# Designing a minibinder for a Phenylobacterium metal-binding protein

The target is a metal-binding protein from Phenylobacterium.

Target sequence: MKDLSRRDAIWALVIAGLAPARALAESPFTVYRTAGCQCCQAWVSQMESAGYRPRTVIVDDLADVRLRYKIPADLAACHTAVIHGYVVEGHVPAEDVKALLRQRPQAIGIAVPGMPAGAPGMEQADGSREAFITLLLLDGGRRRIFARH

Starting binder sequence: PERSEAEYRAAFPEIARQLERDRRENEREAAAIAPELAREVEELYDMGARIMQRYMDSGIANEAMLQRMQALLESVRRTAEDLIAEYRARLQ

Structure prediction before any mutation:
């Protein structure tokens, strides 16, 4: 039946139309956050300035997201991002995201513990900043130092 | 069931003391193994201590801050232990 073939082609074109748009954009960069988080929005803006196109997903509680992506509870932050299958937890600098995607290590992702003053989205009015570390997250909750700032 | 602000604030010094006990233990262990490992562990605890102090200086004393301080304590401790364990494994 030609109508069935045409409807199958139309369905495939709709899927293909969505797929090419996604394939032409960067790989999905998803940011899970709660509503009203100002430092989360500031972090997202920093990622946009670095050339990423994050898509925000508002959730009531990040606990389910962190469980899905195997993020240890002690590293829980105010937002959880995912890019190229890697977790980016907390106020991670864009240069660390770039280094992660260049190196493509065998890892869950990277995280910045705490909320260091001066980290992206945590800029202080007086310009002060704290030195901080980005951790590489491995399977089984293990971690290693990924970058120093 | 909520604790008062004063009750939350009263819990913070013990968390800071535990960080320092963990620091002494892990820095001693790292120093016994290698100077570069000792420096990494010291750097990690310097970071943890500064952030912990800033949390205490914020004036925020509620359940969320208590949980944040406890999470930082645990994160620094586990990271130090993993650095030490990985270094030991490479020496074998």
């Amino acid at each position: 039946m030609k109508d069935l073939s045409r409807r199958d082609a139309i369905w495939a074109l709709v899927i293909a139309g969505l797929a090419p748009a996604r394939a032409l954009a960067e790989s999905p960069f998803t940011v899970y956050r709660t509503a009203g988080c100002q430092c989360c929005q500031a972090w997202v803006s920093q990622m946009e300035s670095a050339g990423y196109r994050p898509r925000t997903v508002i959730v009531d509680d990040l606990a389910d997201v962190r469980l899905r992506y195997k993020i240890p509870a002690d590293l829980a932050a105010c937002h959880t991002a995912v890019i190229h299958g890697y977790v980016v937890e907390g106020h991670v600098p864009a240069e660390d995201v770039k280094a992660l995607l260049r190196q493509r290590p065998q890892a869950i992702g990277i995280a910045v513990p705490g909320m260091p003053a001066g980290a992206p989205g945590m800029e202080q009015a007086d310009g002060s900043r704290e030195a901080f570390i980005t951790l590489l997250l491995l399977d089984g909750g293990r971690r290693r130092i990924f970058a120093r700032h | 069931p909520e604790r008062s602000e004063a009750e939350y604030r009263a819990a913070f010094p013990e968390i800071a003391r535990q960080l320092e006990r963990d620091r002494r233990e892990n820095e001693r262990e790292a120093a016994a193994i290698a100077p570069e490992l000792a420096r990494e562990v010291e750097e990690l605890y310097d970071m943890g201590a500064r952030i912990m102090q800033r949390y205490m200086d914020s004036g925020i004393a509620n359940e969320a801050m208590l949980q944040r301080m406890q999470a930082l304590l645990e994160s620094v401790r586990r990271t130090a232990e993993d650095l030490i364990a990985e270094y030991r494994a490479r020496l074998q």

Every structure and binding outcome here is a computational prediction, and none has been measured in an experiment.

## Helix 2 and the helix 1 scaffold

Problem: In round 1, the binder's I51, on helix 2, rests against target P116. What does I51N do?

Solution: Computed binding goes down sharply, and the starting design remains the parent sequence. The variant has no reliable bound structure. Probably the proline ring favors a hydrophobic partner over asparagine's polar amide.

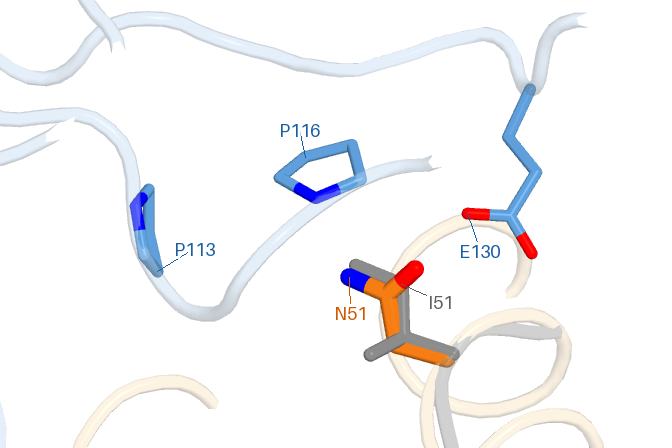
I51N overlaid on the parent's pose near target P113, P116 and E130, with the old side chain gray, the new one orange and target residues blue. Only one of the repeated predictions is pictured each time, with dashes for its possible hydrogen bonds; a bond that most other predictions lack is treated as absent in the text.

Problem: Round 2 changes the binder's Y8, a helix 1 residue with no lasting target contact. Does Y8F, which removes its hydroxyl, matter?

Solution: Predicted binding is stronger, and Y8F joins the parent sequence. F8 also stays off the target. Elsewhere, binder S75 gains a hydrogen bond to target D74, while binder D82 loses contact with target R142. Any effect is presumably indirect, perhaps through how the helices settle together.

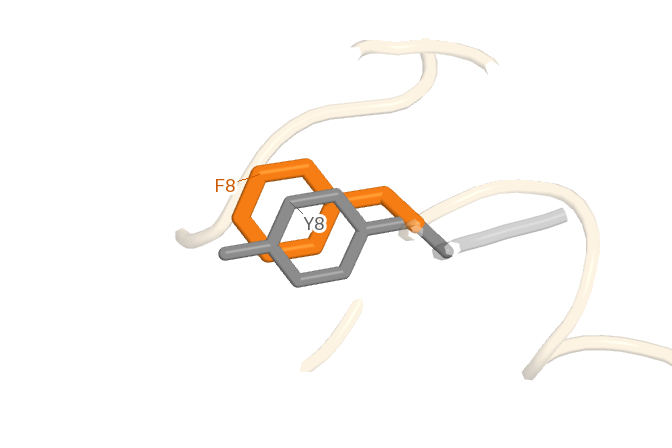
Y8F, with no target residue near enough to draw.

## Charged side chains on helices 2 and 3

Problem: Round 3 combines R50E and R68F. Binder R50 only grazes target E130 and A131, while binder R68 lies against target M115. How does the pair fare?

Solution: It is computed to be highly unfavorable and is dropped. No dependable pose emerges. A glutamate near target E130 could be repelled, or a rigid ring could fit poorly where flexible arginine lay, but the two effects cannot be separated.

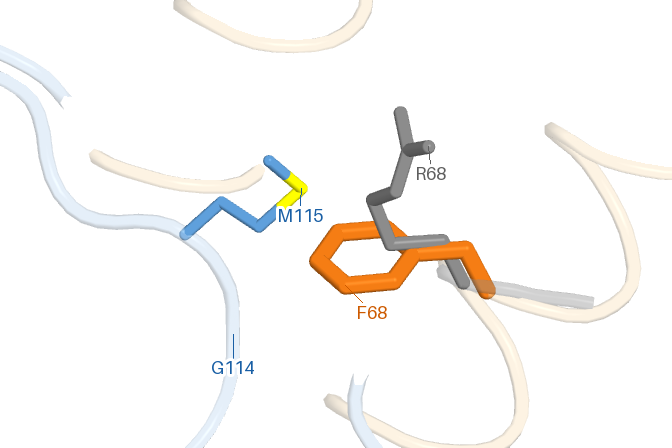
R68F overlaid on the parent's pose beside target G114 and M115.

Problem: The binder's E74 touches the target's D74, placing two acids together. What happens when round 4 reverses the binder's charge with E74K?

Solution: Predicted binding is much weaker, so the glutamate stays. Binder K74 still touches target D74, and binder E43, R50 and D82 add contacts, but binder S75 loses a hydrogen bond to target D74. These shifts do not readily explain so large a drop, and simple charge pairing would suggest the opposite result.

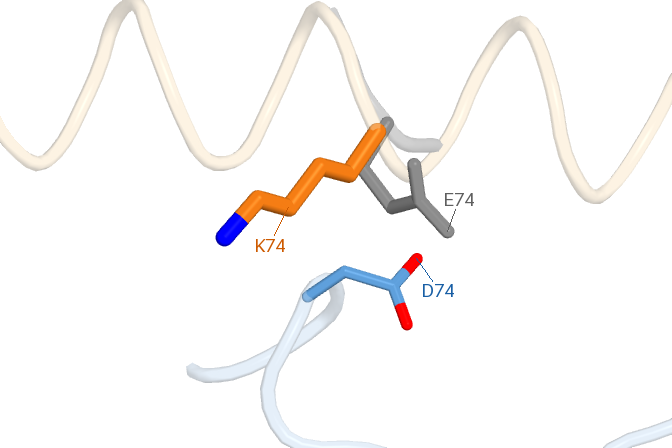
The binder's E74K change next to target D74.

Problem: Round 5 pairs E40A with R54Q. Binder E40 forms a salt bridge with target R148. Binder R54 forms one with target E130, touches target A117 and hydrogen-bonds to the backbone of target M115. What follows from making both neutral?

Solution: The changes are expected to reduce affinity greatly, and neither is kept. The binder can no longer be placed with confidence, plausibly because two salt bridges disappear at once.

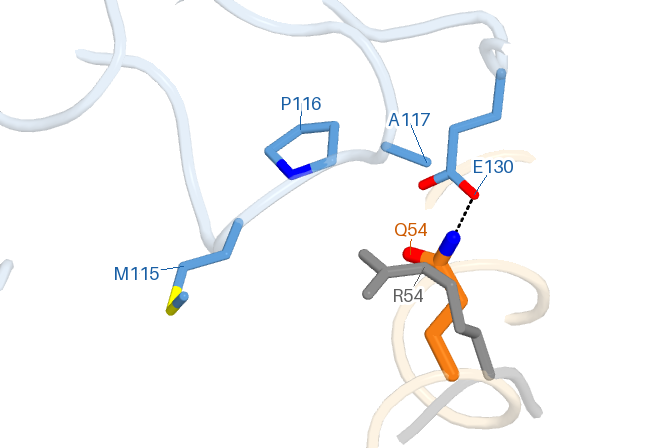
R54Q with target M115, P116, A117 and E130.

Problem: Round 6 makes only E40S, at the binder's salt bridge to target R148. How does serine compare?

Solution: Computed binding goes down, and the parent sequence keeps E40. Serine hydrogen-bonds to target R148, and binder L72 and D82 pick up contacts with target P113 and R142, respectively. A neutral hydroxyl seems an incomplete substitute for a negative charge facing arginine.

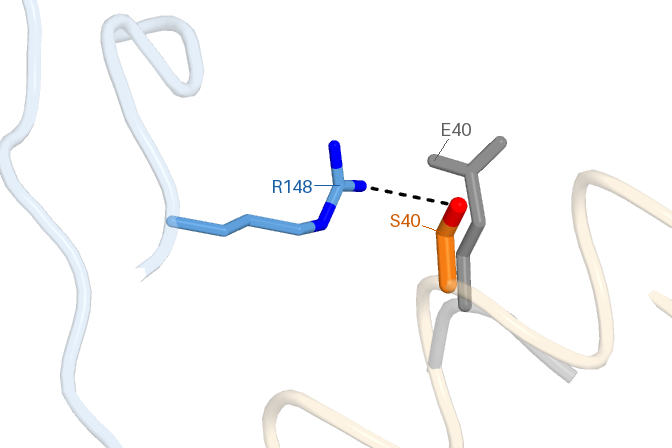
E40S beside target R148.

## Around target D74 and the R142–R144 strand

Problem: Binder S75, on helix 3, hydrogen-bonds to both the backbone and side chain of target D74. What does S75F do in round 7?

Solution: Predicted binding is far weaker, and the change is discarded. There is no trustworthy pose to inspect, but phenylalanine lacks the hydroxyl and is probably too bulky for this spot.

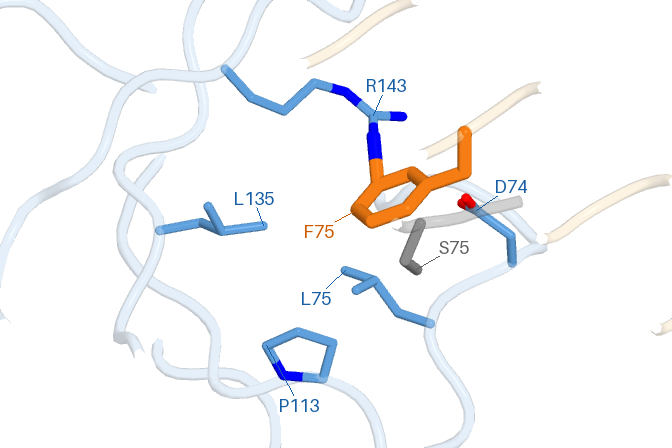
S75F among target D74, L75, P113, L135 and R143.

Problem: Round 8 tries Y55I and R78K. Binder Y55 hydrogen-bonds to the backbone of target M115, and binder R78 leans on target R143 despite their shared charge. What is the effect?

Solution: Computed binding falls steeply, leaving the parent sequence as it is. The bound arrangement is uncertain. Isoleucine cannot supply tyrosine's side-chain hydrogen bond, a plausible cause, though the shorter lysine may also contribute.

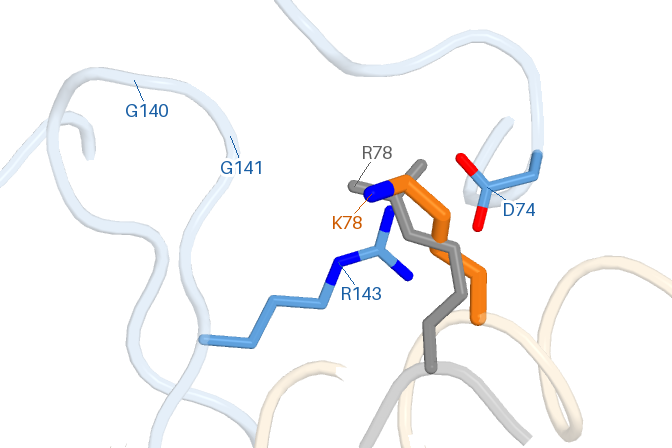
R78K near target D74, G140, G141 and R143.

Problem: Round 9 introduces S75I and T79V. Binder S75 hydrogen-bonds to target D74, and binder T79 sits against target L135 and R143. How does this patch respond to two hydrophobic replacements?

Solution: The pair is computed to be strongly unfavorable and is set aside, with no convincing complex predicted. Isoleucine may crowd position 75, as phenylalanine seems to, but the loss of either hydroxyl could matter too.

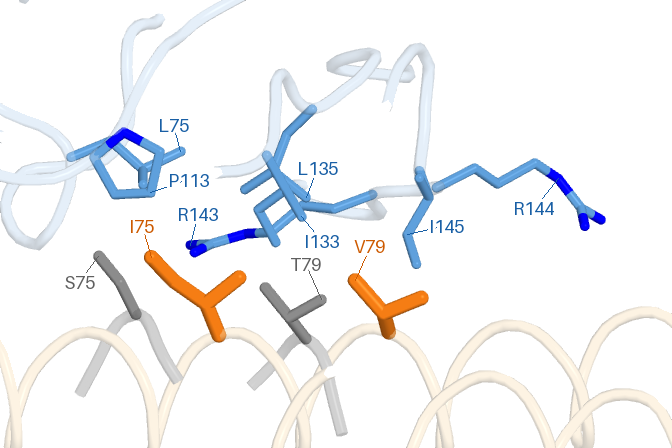
S75I and T79V with target residues including L75, P113, L135 and R143.

Problem: Round 10 makes S75T and R78D, changing the binder's serine at target D74 and its arginine alongside target R143. Where does predicted binding go?

Solution: It stays about level, and the parent sequence is retained. Binder T75 keeps the hydrogen bonds to target D74 and reaches target L75 and P113, while binder D78 hardly meets target R143. Binder R50, I51 and R54 gain contacts, but binder Y55 and R68 lose theirs with target M115, as does binder T79 with target L135. The gains and losses may cancel.

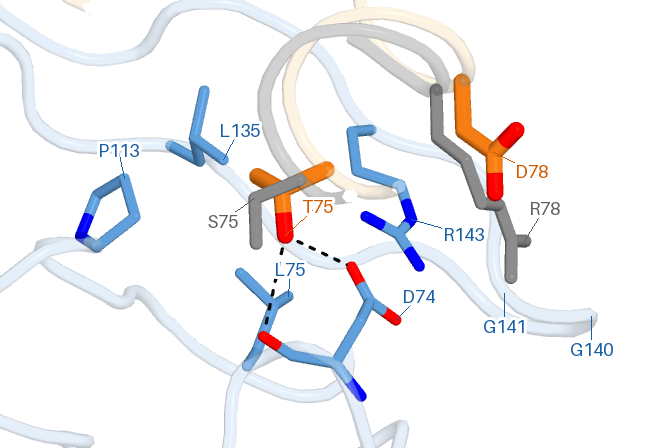
S75T and R78D with target residues including D74, L75, P113 and R143.

Problem: Round 11 combines S75A with D82S. Binder S75 hydrogen-bonds to target D74, while binder D82 holds target R143 through a salt bridge and a hydrogen bond to its backbone. What do two smaller side chains do?

Solution: Computed binding goes up, and both changes enter the parent sequence. Binder A75 nestles against target D74, and its backbone hydrogen-bonds to target R143. Binder S82 gives up the salt bridge but touches target R143 and keeps the bond to its backbone. Binder E40, E43 and M47 add contacts with target I145, R148 and P113, respectively. Smaller residues may let the helices seat more closely, although neither change can be credited alone.

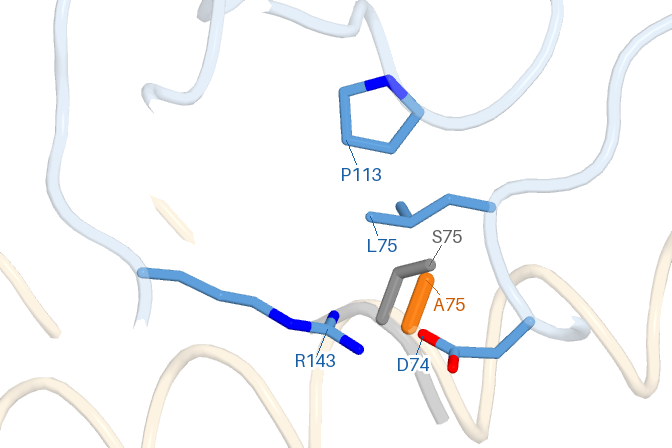
S75A with target D74, L75, P113 and R143.

Problem: Binder A89, near the end of helix 3, makes no consistent target contact. What does A89R bring in round 12?

Solution: Predicted binding is essentially unchanged, and the change is not adopted. Binder R89 approaches target R142, and binder R90 nears target R144. These like charges may cost little because they remain exposed to water.

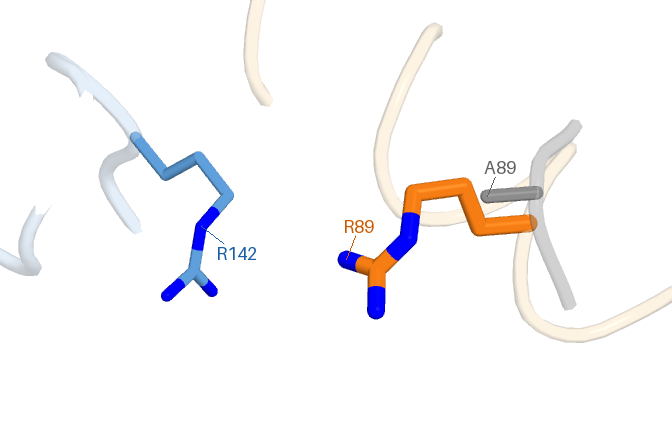
A89R beside target R142.

## Along the contact faces of helices 2 and 3

Problem: Round 13 joins I51Q with M56R. Binder I51 contacts target P116, while binder M56 has no regular partner on the target. How does this combination fare?

Solution: It is expected to reduce affinity substantially and is not carried forward. No pose is well supported. As with I51N, a polar amide may be a poor match for the proline, though M56R could do separate harm.

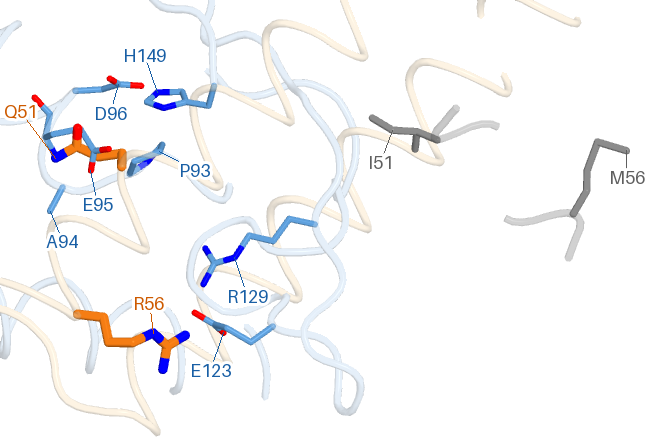
I51Q and M56R overlaid on the parent's pose, with target residues including P93, E95, E123 and R129.

Problem: Binder T79 now touches target L135 and R143 and hydrogen-bonds to that arginine. What happens with T79E in round 14?

Solution: Predicted binding is much weaker, so threonine stays. The variant lacks a reliable pose. Although glutamate could pair with arginine, it is probably too long here, or its charge sits badly against the target's leucine.

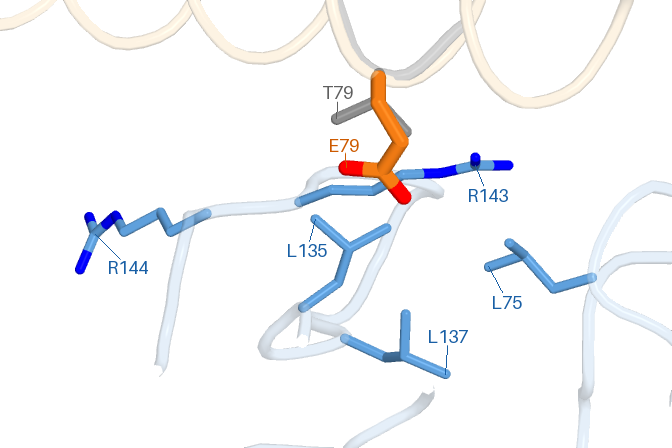
T79E overlaid on the parent's pose near target L75, L135, L137, R143 and R144.

Problem: Round 15 makes R50A and A89R. Binder R50 now hydrogen-bonds to the backbone of target A131, and binder A89 has no stable contact. What results?

Solution: Computed binding holds roughly steady, and the parent sequence stands. Binder A50 just brushes target E130, binder R89 again approaches target R142, and binder M47 loses target P113. Since A89R alone is also neutral, the hydrogen bond from R50 appears dispensable.

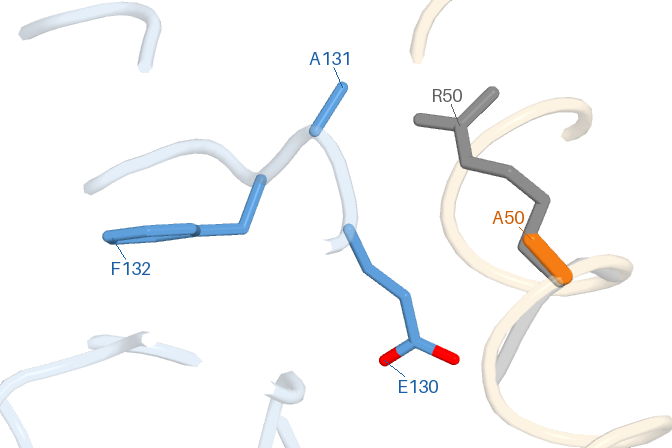
R50A with target E130, A131 and F132.

## The whole interface

The best design comes from round 11 and carries Y8F, S75A and D82S. Its predicted binding is far stronger than the starting design's, and its interface is modelled with confidence.

Final binder sequence: PERSEAEFRAAFPEIARQLERDRRENEREAAAIAPELAREVEELYDMGARIMQRYMDSGIANEAMLQRMQALLEAVRRTAESLIAEYRARLQ

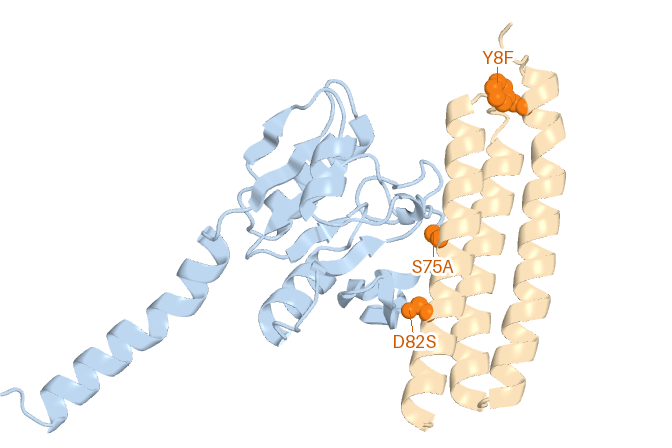
The final complex, with the target pale blue, the binder pale orange and side chains that differ from the start as orange spheres.

On binder helix 2, the predictions favor an acid at position 40 for target R148 and a hydrophobic residue at 51 for target P116. Binder M47 covers target P113, F132 and I133, though it is never varied. Binder R54 and Y55, with R68 on helix 3, engage the target loop around M115 and seem worth keeping, but that evidence comes only from paired changes.

On binder helix 3, the predictions favor glutamate over lysine at 74 and compact residues facing target D74 and R143: alanine at 75 together with serine at 82, and threonine at 79. Away from the interface, they prefer phenylalanine to tyrosine at binder position 8. They argue against polar amides at 51, large hydrophobic side chains at 75 and glutamate at 79, and against choosing a charge simply because its opposite lies nearby.